Mutating a nanobody against an MbtH-like protein

The starting design is a 123-residue nanobody modelled against an MbtH-like domain-containing protein, with all three binding loops (CDRs) and part of its framework touching the target.

Target sequence: MSDSEDSETIFRVVVNHEEQYSIWPATRDLPLGWRAEGTEGTRAACLQHIEKVWTDMRPLSLRQAMDGQGGQ

Starting nanobody: QVQLQESGGGLVQAGGSLRLSCTTSGLTSSINSVSWFRQAPGEEREFVGAIIVAIGKTDYADSVKGRFTISRDNAKNTFYLQMNSLKTEDTAVYYCAAVDLLSPTREDGYAYWGQGTQVTVSS

Predicted structure:
Amino acid sequence: MSDSEDSETIFRVVVNHEEQYSIWPATRDLPLGWRAEGTEGTRAACLQHIEKVWTDMRPLSLRQAMDGQGGQ
Amino acid sequence: QVQLQESGGGLVQAGGSLRLSCTTSGLTSSINSVSWFRQAPGEEREFVGAIIVAIGKTDYADSVKGRFTISRDNAKNTFYLQMNSLKTEDTAVYYCAAVDLLSPTREDGYAYWGQGTQVTVSS
């Protein structure tokens, strides 16, 4: 749990090149290797969004390698 | 600097249970998720499952779903892989890997990998 002010802090959902998700304070520069996903809100709202959209937790490169087998 | 260390591997008979641990050293409030992988000799590394730290949501490969459970201790520095109803095809080196917001990701998206722990399931 963050400190007592986290319920008022606005976060952005961020995503990396492997489609792994996290949150980041909206007022800070994005961490290296992460891009804004487009969702902003309270910590709870951002985490709820991640729970909804990040259902296959395999990294994207693994998923693509497995899909490359499907052409036969 | 964060380091991951797996432990708890060993020899177990089919049908048995084993609990693996992934201990993080160096406090890592920026660790986003932890995944377990396994690799048998001559095989590609296989995803086993993962946990999103902030939410506690888990995802598992179909081959282990219902038999393996990922959890985290209250101290937040150790992640567990509980393996039940083990089969000989579960024999592999098991690795944990972590996504960290504040460390450069490698090409596979994980900032840190453990060295692995051997699990051998005998019939």

Residues are numbered sequentially along each chain, not by an antibody scheme. The binder's CDR1 hydrogen-bonds to a target strand at Tyr21 and Ser22. CDR2 lies against a target helix and the loop around Met57, while CDR3 reaches target Trp24, Trp34 and Pro59. Every structure and binding effect here is a computed estimate, presumably sensible but never measured. Each mutant is built on and compared with the current lead, initially this design.

1. Binder Leu101 rests against target Ser22, Trp24 and Trp34, and binder Tyr110 against target Pro59. What happens when L101Q and Y110D make both polar? Predicted binding is greatly reduced, and the model cannot place the nanobody reliably. Both sites probably prefer nonpolar partners, though either mutation could be responsible.

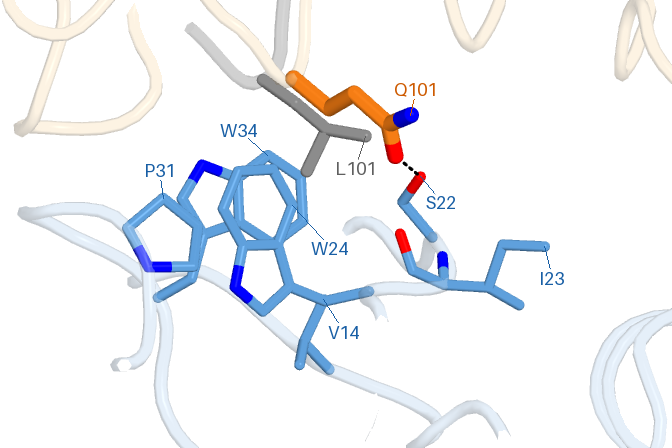
L101Q near target Ser22, Trp24 and Trp34, with the old side chain gray, the new one orange and target residues blue. In every panel, a dashed line is a polar contact in that particular model; only those that persist from model to model count as bonds in the text.

2. Binder Asp59 touches target Met57 and hydrogen-bonds to its backbone, but sits near the like charge of target Asp56. Does D59I help? No, predicted binding is sharply reduced, with no dependable arrangement of the complex. Isoleucine removes the repulsion but has no side-chain hydrogen bond to offer, which may matter more.

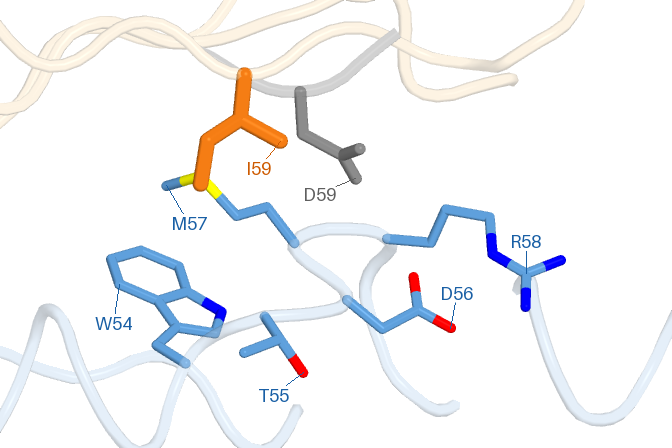
D59I beside target Asp56, Met57 and Arg58.

3. What if L101F and Y110L keep both side chains hydrophobic, the first facing the target's two tryptophans and the second its Pro59? Predicted binding is heavily reduced, and the placement is again uncertain. Shape may count as well as hydrophobicity, although the two mutations cannot be judged separately.

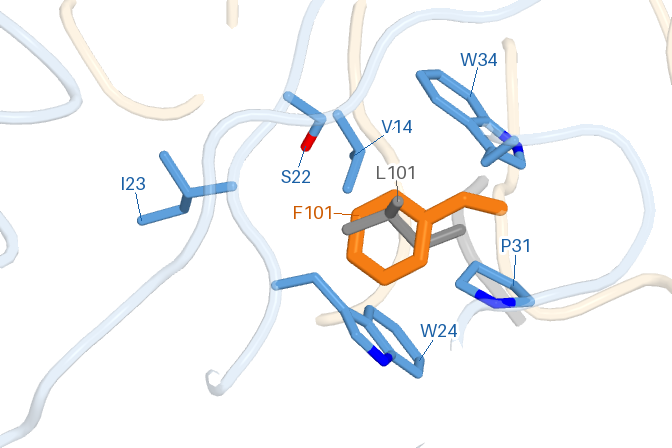
L101F near target Ser22, Trp24 and Trp34.

4. Binder Ser33 only grazes target Trp54. How does the much larger ring of S33Y fare? It leaves predicted binding greatly reduced. The tyrosine meets target Gln20, Trp54 and Met57 and hydrogen-bonds to the Met57 backbone, while binder Lys57 gains a bond to the target's Trp54 backbone. Yet binder Ile55 loses target Ile50, and binder Val99 loses target Gln20, so the ring may wedge its neighbours out of position.

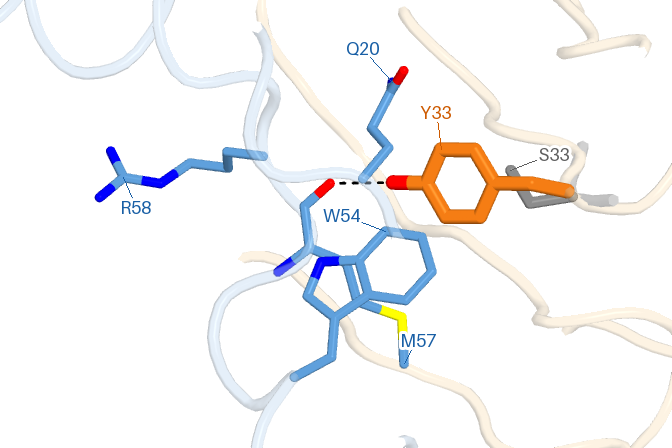
S33Y among target Gln20, Trp54 and Met57.

5. Binder Ile55 nestles against Leu47, Ile50 and Glu51 of the target helix, and binder Leu101 against the tryptophan patch. What do I55Y and L101M do together? Predicted binding is reduced. Methionine keeps leucine's partners, but tyrosine retains only target Leu47, and binder Phe37 loses target Pro59. A poorer fit to the helix is plausible, though neither mutation is tested alone.

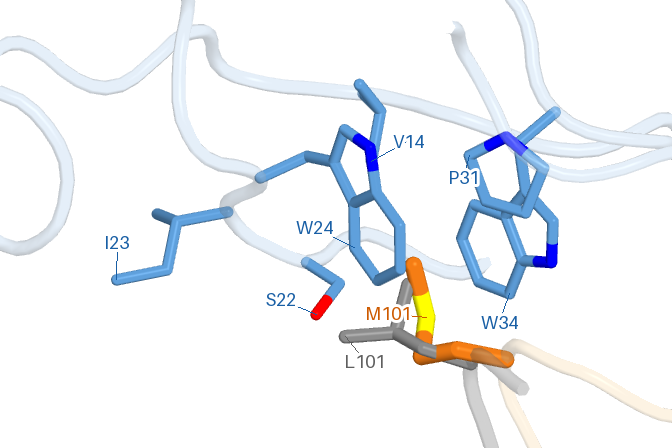
L101M near target Ser22, Trp24 and Trp34.

6. Binder Ala111, in CDR3, has no lasting contact with the target. Can A111S make a difference? Yes, predicted binding is improved, and this mutant becomes the current lead. The serine makes no steady contact either, but binder Asn32 now touches target Trp54, and the backbone of binder Gly109 hydrogen-bonds to target Gln20. Binder Phe37 trades target Pro59 for Leu62, and binder Glu107 loses its backbone bond to target His17. The effect looks indirect, perhaps a resettling of CDR3.

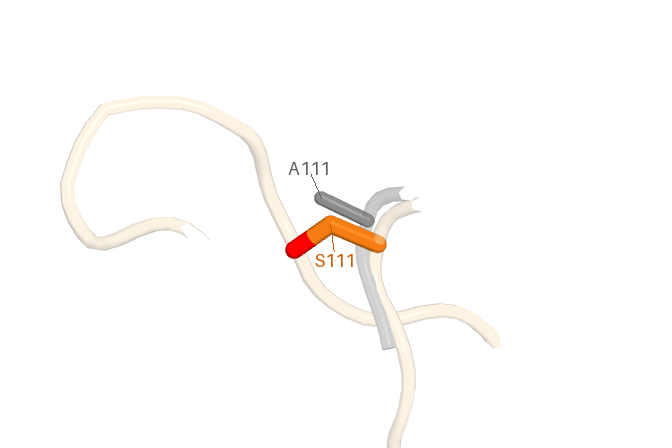
A111S, with no target residue near enough to draw.

7. Binder Asn32 hydrogen-bonds to target Ser22 and the Tyr21 backbone, besides touching Trp54. Is there room for the extra methylene of N32Q? Apparently not, as predicted binding is strongly reduced. Glutamine keeps Ser22 but loses the other two partners, and binder Phe37, Ile55 and Gly109 each lose a contact. Asparagine's shorter reach probably suits the spacing of this strand.

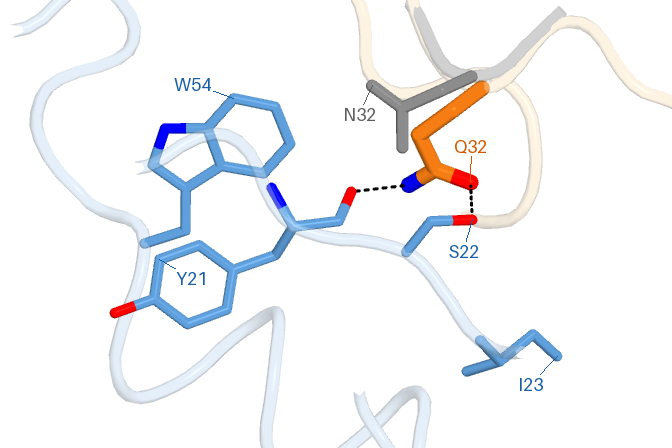
N32Q beside target Tyr21, Ser22 and Trp54.

8. Would D59P, putting a rigid ring where the binder's aspartate bonds to target Met57, suit that site? Predicted binding is reduced by a wide margin, and no trustworthy complex emerges. Like isoleucine, proline lacks a polar side chain, and it may also strain the binder's backbone.

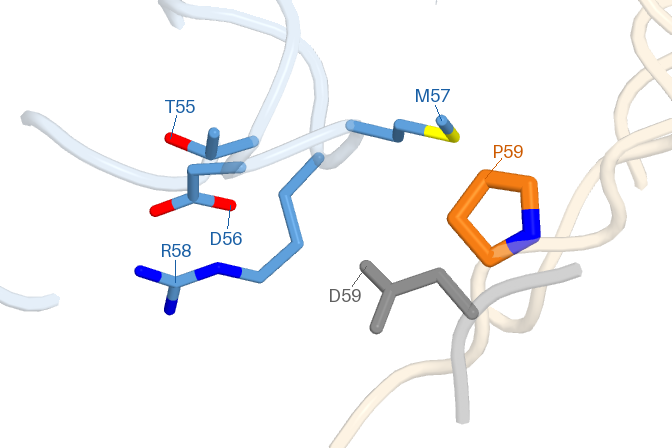
D59P beside target Asp56, Met57 and Arg58.

9. How about D59L, which offers target Met57 a more flexible hydrophobic neighbour in place of that aspartate? Once more predicted binding is greatly reduced and the placement unreliable. Three nonpolar replacements now agree, suggesting that the hydrogen bond outweighs any repulsion from target Asp56.

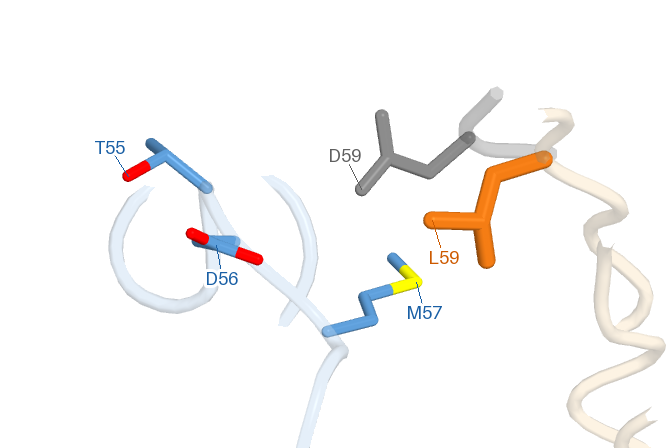
D59L beside target Thr55, Asp56 and Met57.

10. Binder Ala54 touches target Leu47, while binder Glu107 now just brushes target Glu18 and Ser61. What comes of pairing A54P with E107S? The pair leaves predicted binding much reduced. Proline keeps Leu47, and the serine's backbone bonds to target Ser61, but binder Asn32, Phe47 and Ile55 lose target Trp54, Met57 and Ile50, respectively. Either mutation might have shifted the nanobody's seating.

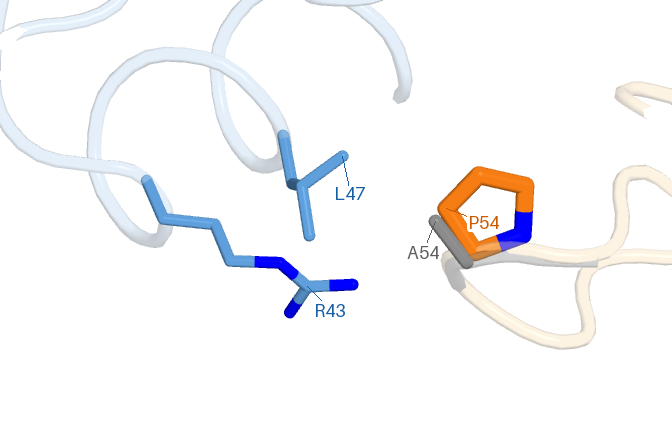
A54P near target Arg43 and Leu47.

11. Binder Thr105 makes only glancing contact with target Asn16 and Gln20. Does T105F make good use of the space? No, predicted binding is sharply reduced. The ring reaches target Asn16 and Trp34, but binder Asn32 loses target Trp54 and binder Ile55 loses target Ile50. A broad, rigid ring here may tilt the binder away from contacts elsewhere.

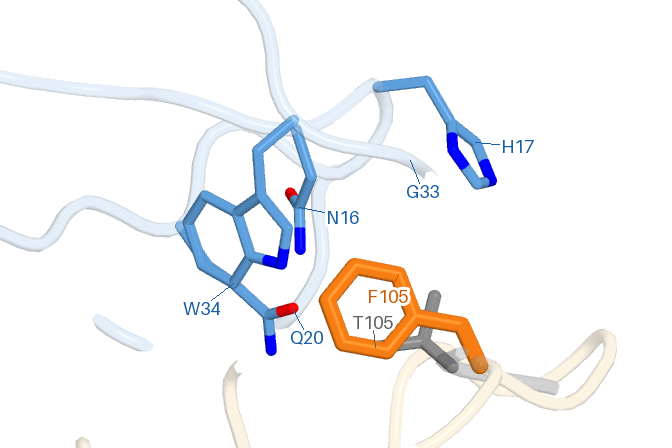
T105F among target Asn16, Gln20 and Trp34.

12. Binder Gly109 hydrogen-bonds through its backbone to target Gln20. What does the small side chain of G109S bring? Predicted binding is reduced. Serine touches and hydrogen-bonds to target Glu18, but the Gln20 bond disappears, as does binder Asn32's contact with target Trp54. Glycine may permit a close approach or backbone shape that a side chain hinders.

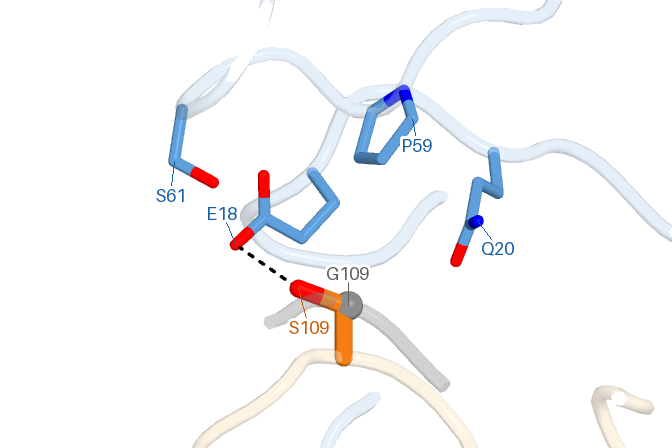
G109S near target Glu18, Gln20 and Pro59.

13. Binder Pro104 lightly touches target Leu32. How does the charged residue of P104E do beside it? Predicted binding is improved, making this mutant the current lead, with A111S retained. Glutamate makes fuller contact with Leu32, and no salt bridge appears. Its methylenes may cover the leucine while the charge stays in water, or removing proline may relax the loop.

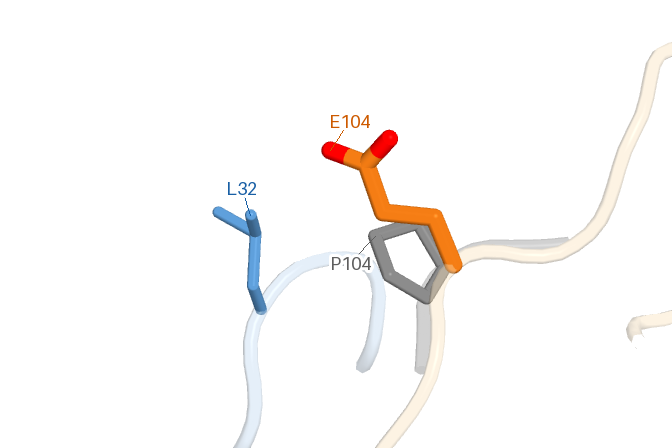
P104E beside target Leu32.

14. Binder Asp100 has no consistent target partner, and binder Thr105 skims target Asn16, His17 and Gln20. What follows from D100S with T105L? Together they leave predicted binding improved, and both join the current lead. Serine just reaches target Trp34, while leucine settles against target Asn16 and Glu18. Leucine may fit where phenylalanine's ring did not, but removing the aspartate's charge could also account for the gain.

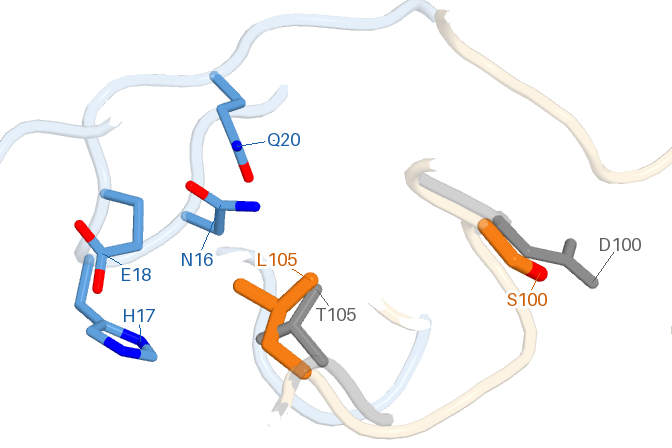
T105L and D100S, shown with target Asn16, His17, Glu18 and Gln20.

15. Binder Gly109 still bonds to target Gln20. Does the hydrophobic bulk of G109I suit this spot? Predicted binding is strongly reduced. Isoleucine meets target Glu18 and Pro59, and binder Lys57 gains a bond to the target's Trp54 backbone. However, the Gln20 bond goes, and binder Asn32, Ala54 and Ile55 each lose a contact. As with serine, a side chain seems to disturb the fit.

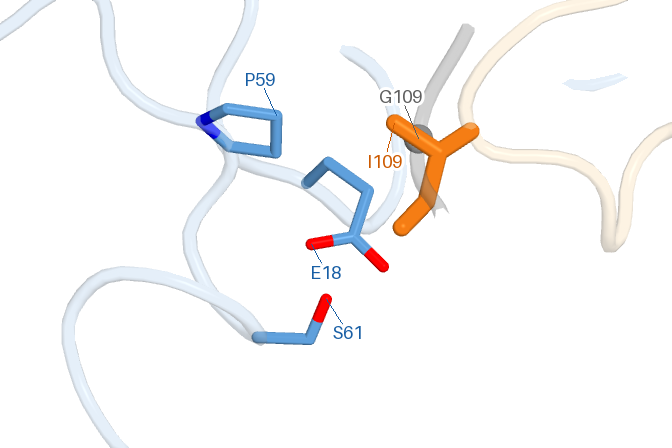
G109I near target Glu18, Pro59 and Ser61.

16. Binder Tyr110 leans on target Pro59. Does its hydroxyl, removed by Y110F, matter? Predicted binding is essentially unchanged, so the current lead keeps tyrosine. Phenylalanine holds the Pro59 contact, although binder Asn32 loses target Trp54. The ring seems to do the work, consistent with the tendency of aromatic rings to stack against proline.

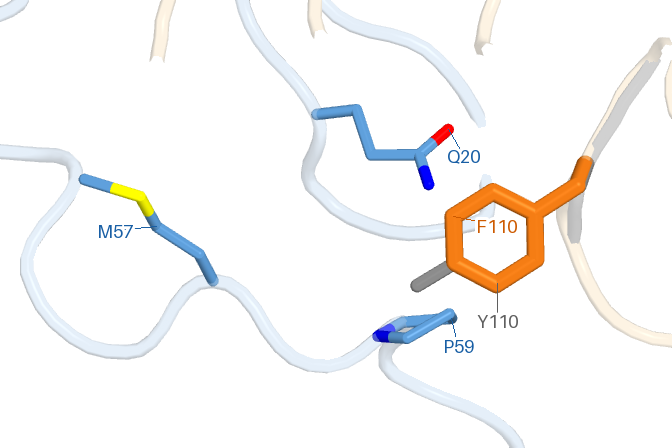
Y110F near target Gln20, Met57 and Pro59.

17. Binder Ile51 scarcely reaches target Met57, while binder Tyr110 covers target Pro59. What if I51F adds a ring and Y110G removes one? Predicted binding is greatly reduced, and the model finds no convincing placement. Uncovering Pro59 is a plausible cause, but phenylalanine could also crowd the base of CDR2.

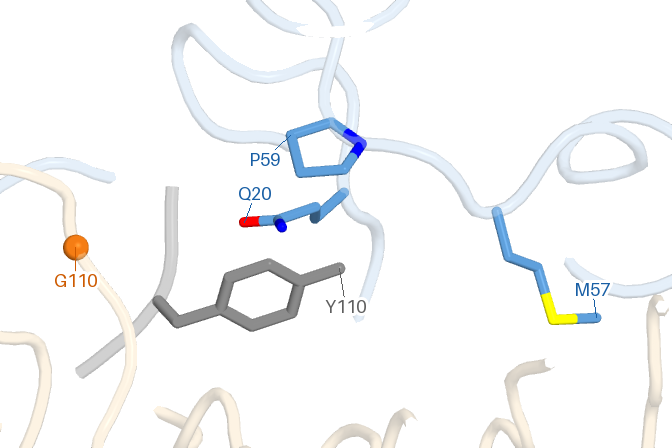
Y110G near target Gln20, Met57 and Pro59, with the mutant overlaid on the earlier design's pose.

The best design overall is mutant 14, carrying D100S, P104E, T105L and A111S, all in CDR3. Its predicted binding is greatly improved over the start, and its interface is modelled with confidence.

Final nanobody: QVQLQESGGGLVQAGGSLRLSCTTSGLTSSINSVSWFRQAPGEEREFVGAIIVAIGKTDYADSVKGRFTISRDNAKNTFYLQMNSLKTEDTAVYYCAAVSLLSELREDGYSYWGQGTQVTVSS

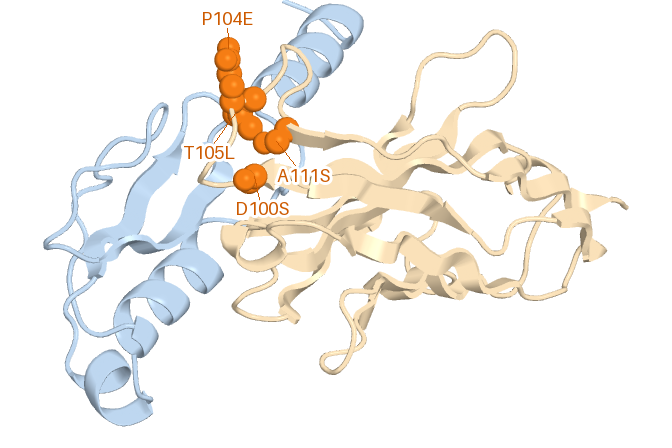
The final complex, with the target pale blue, the binder pale orange and side chains that differ from the start as orange spheres.

What does this target want from a binder? The predictions favor nonpolar cover for its exposed hydrophobic surfaces. Binder Val99, Leu101 and Leu102 cover the patch around target Trp24 and Trp34, binder Ala54 and Ile55 meet the helix, and binder Phe47, Ala50 and Ile52 surround target Met57. Several of these were never mutated, so their roles rest on modelled contacts alone. Over target Pro59, an aromatic ring at binder position 110 is favored, with or without a hydroxyl.

The predictions also favor short polar side chains that reach the target's backbone, namely binder Asn32 for Tyr21 and binder Asp59 for Met57, along with glycine at binder position 109 beside target Gln20. The gains lie around CDR3's edges: serine at 111, glutamate at 104, and serine at 100 together with leucine at 105. They argue against nonpolar residues at binder position 59, a longer amide at 32, side chains at 109 and bulky rings at 33 or 105. A new contact offers little predicted benefit when it displaces those already in place.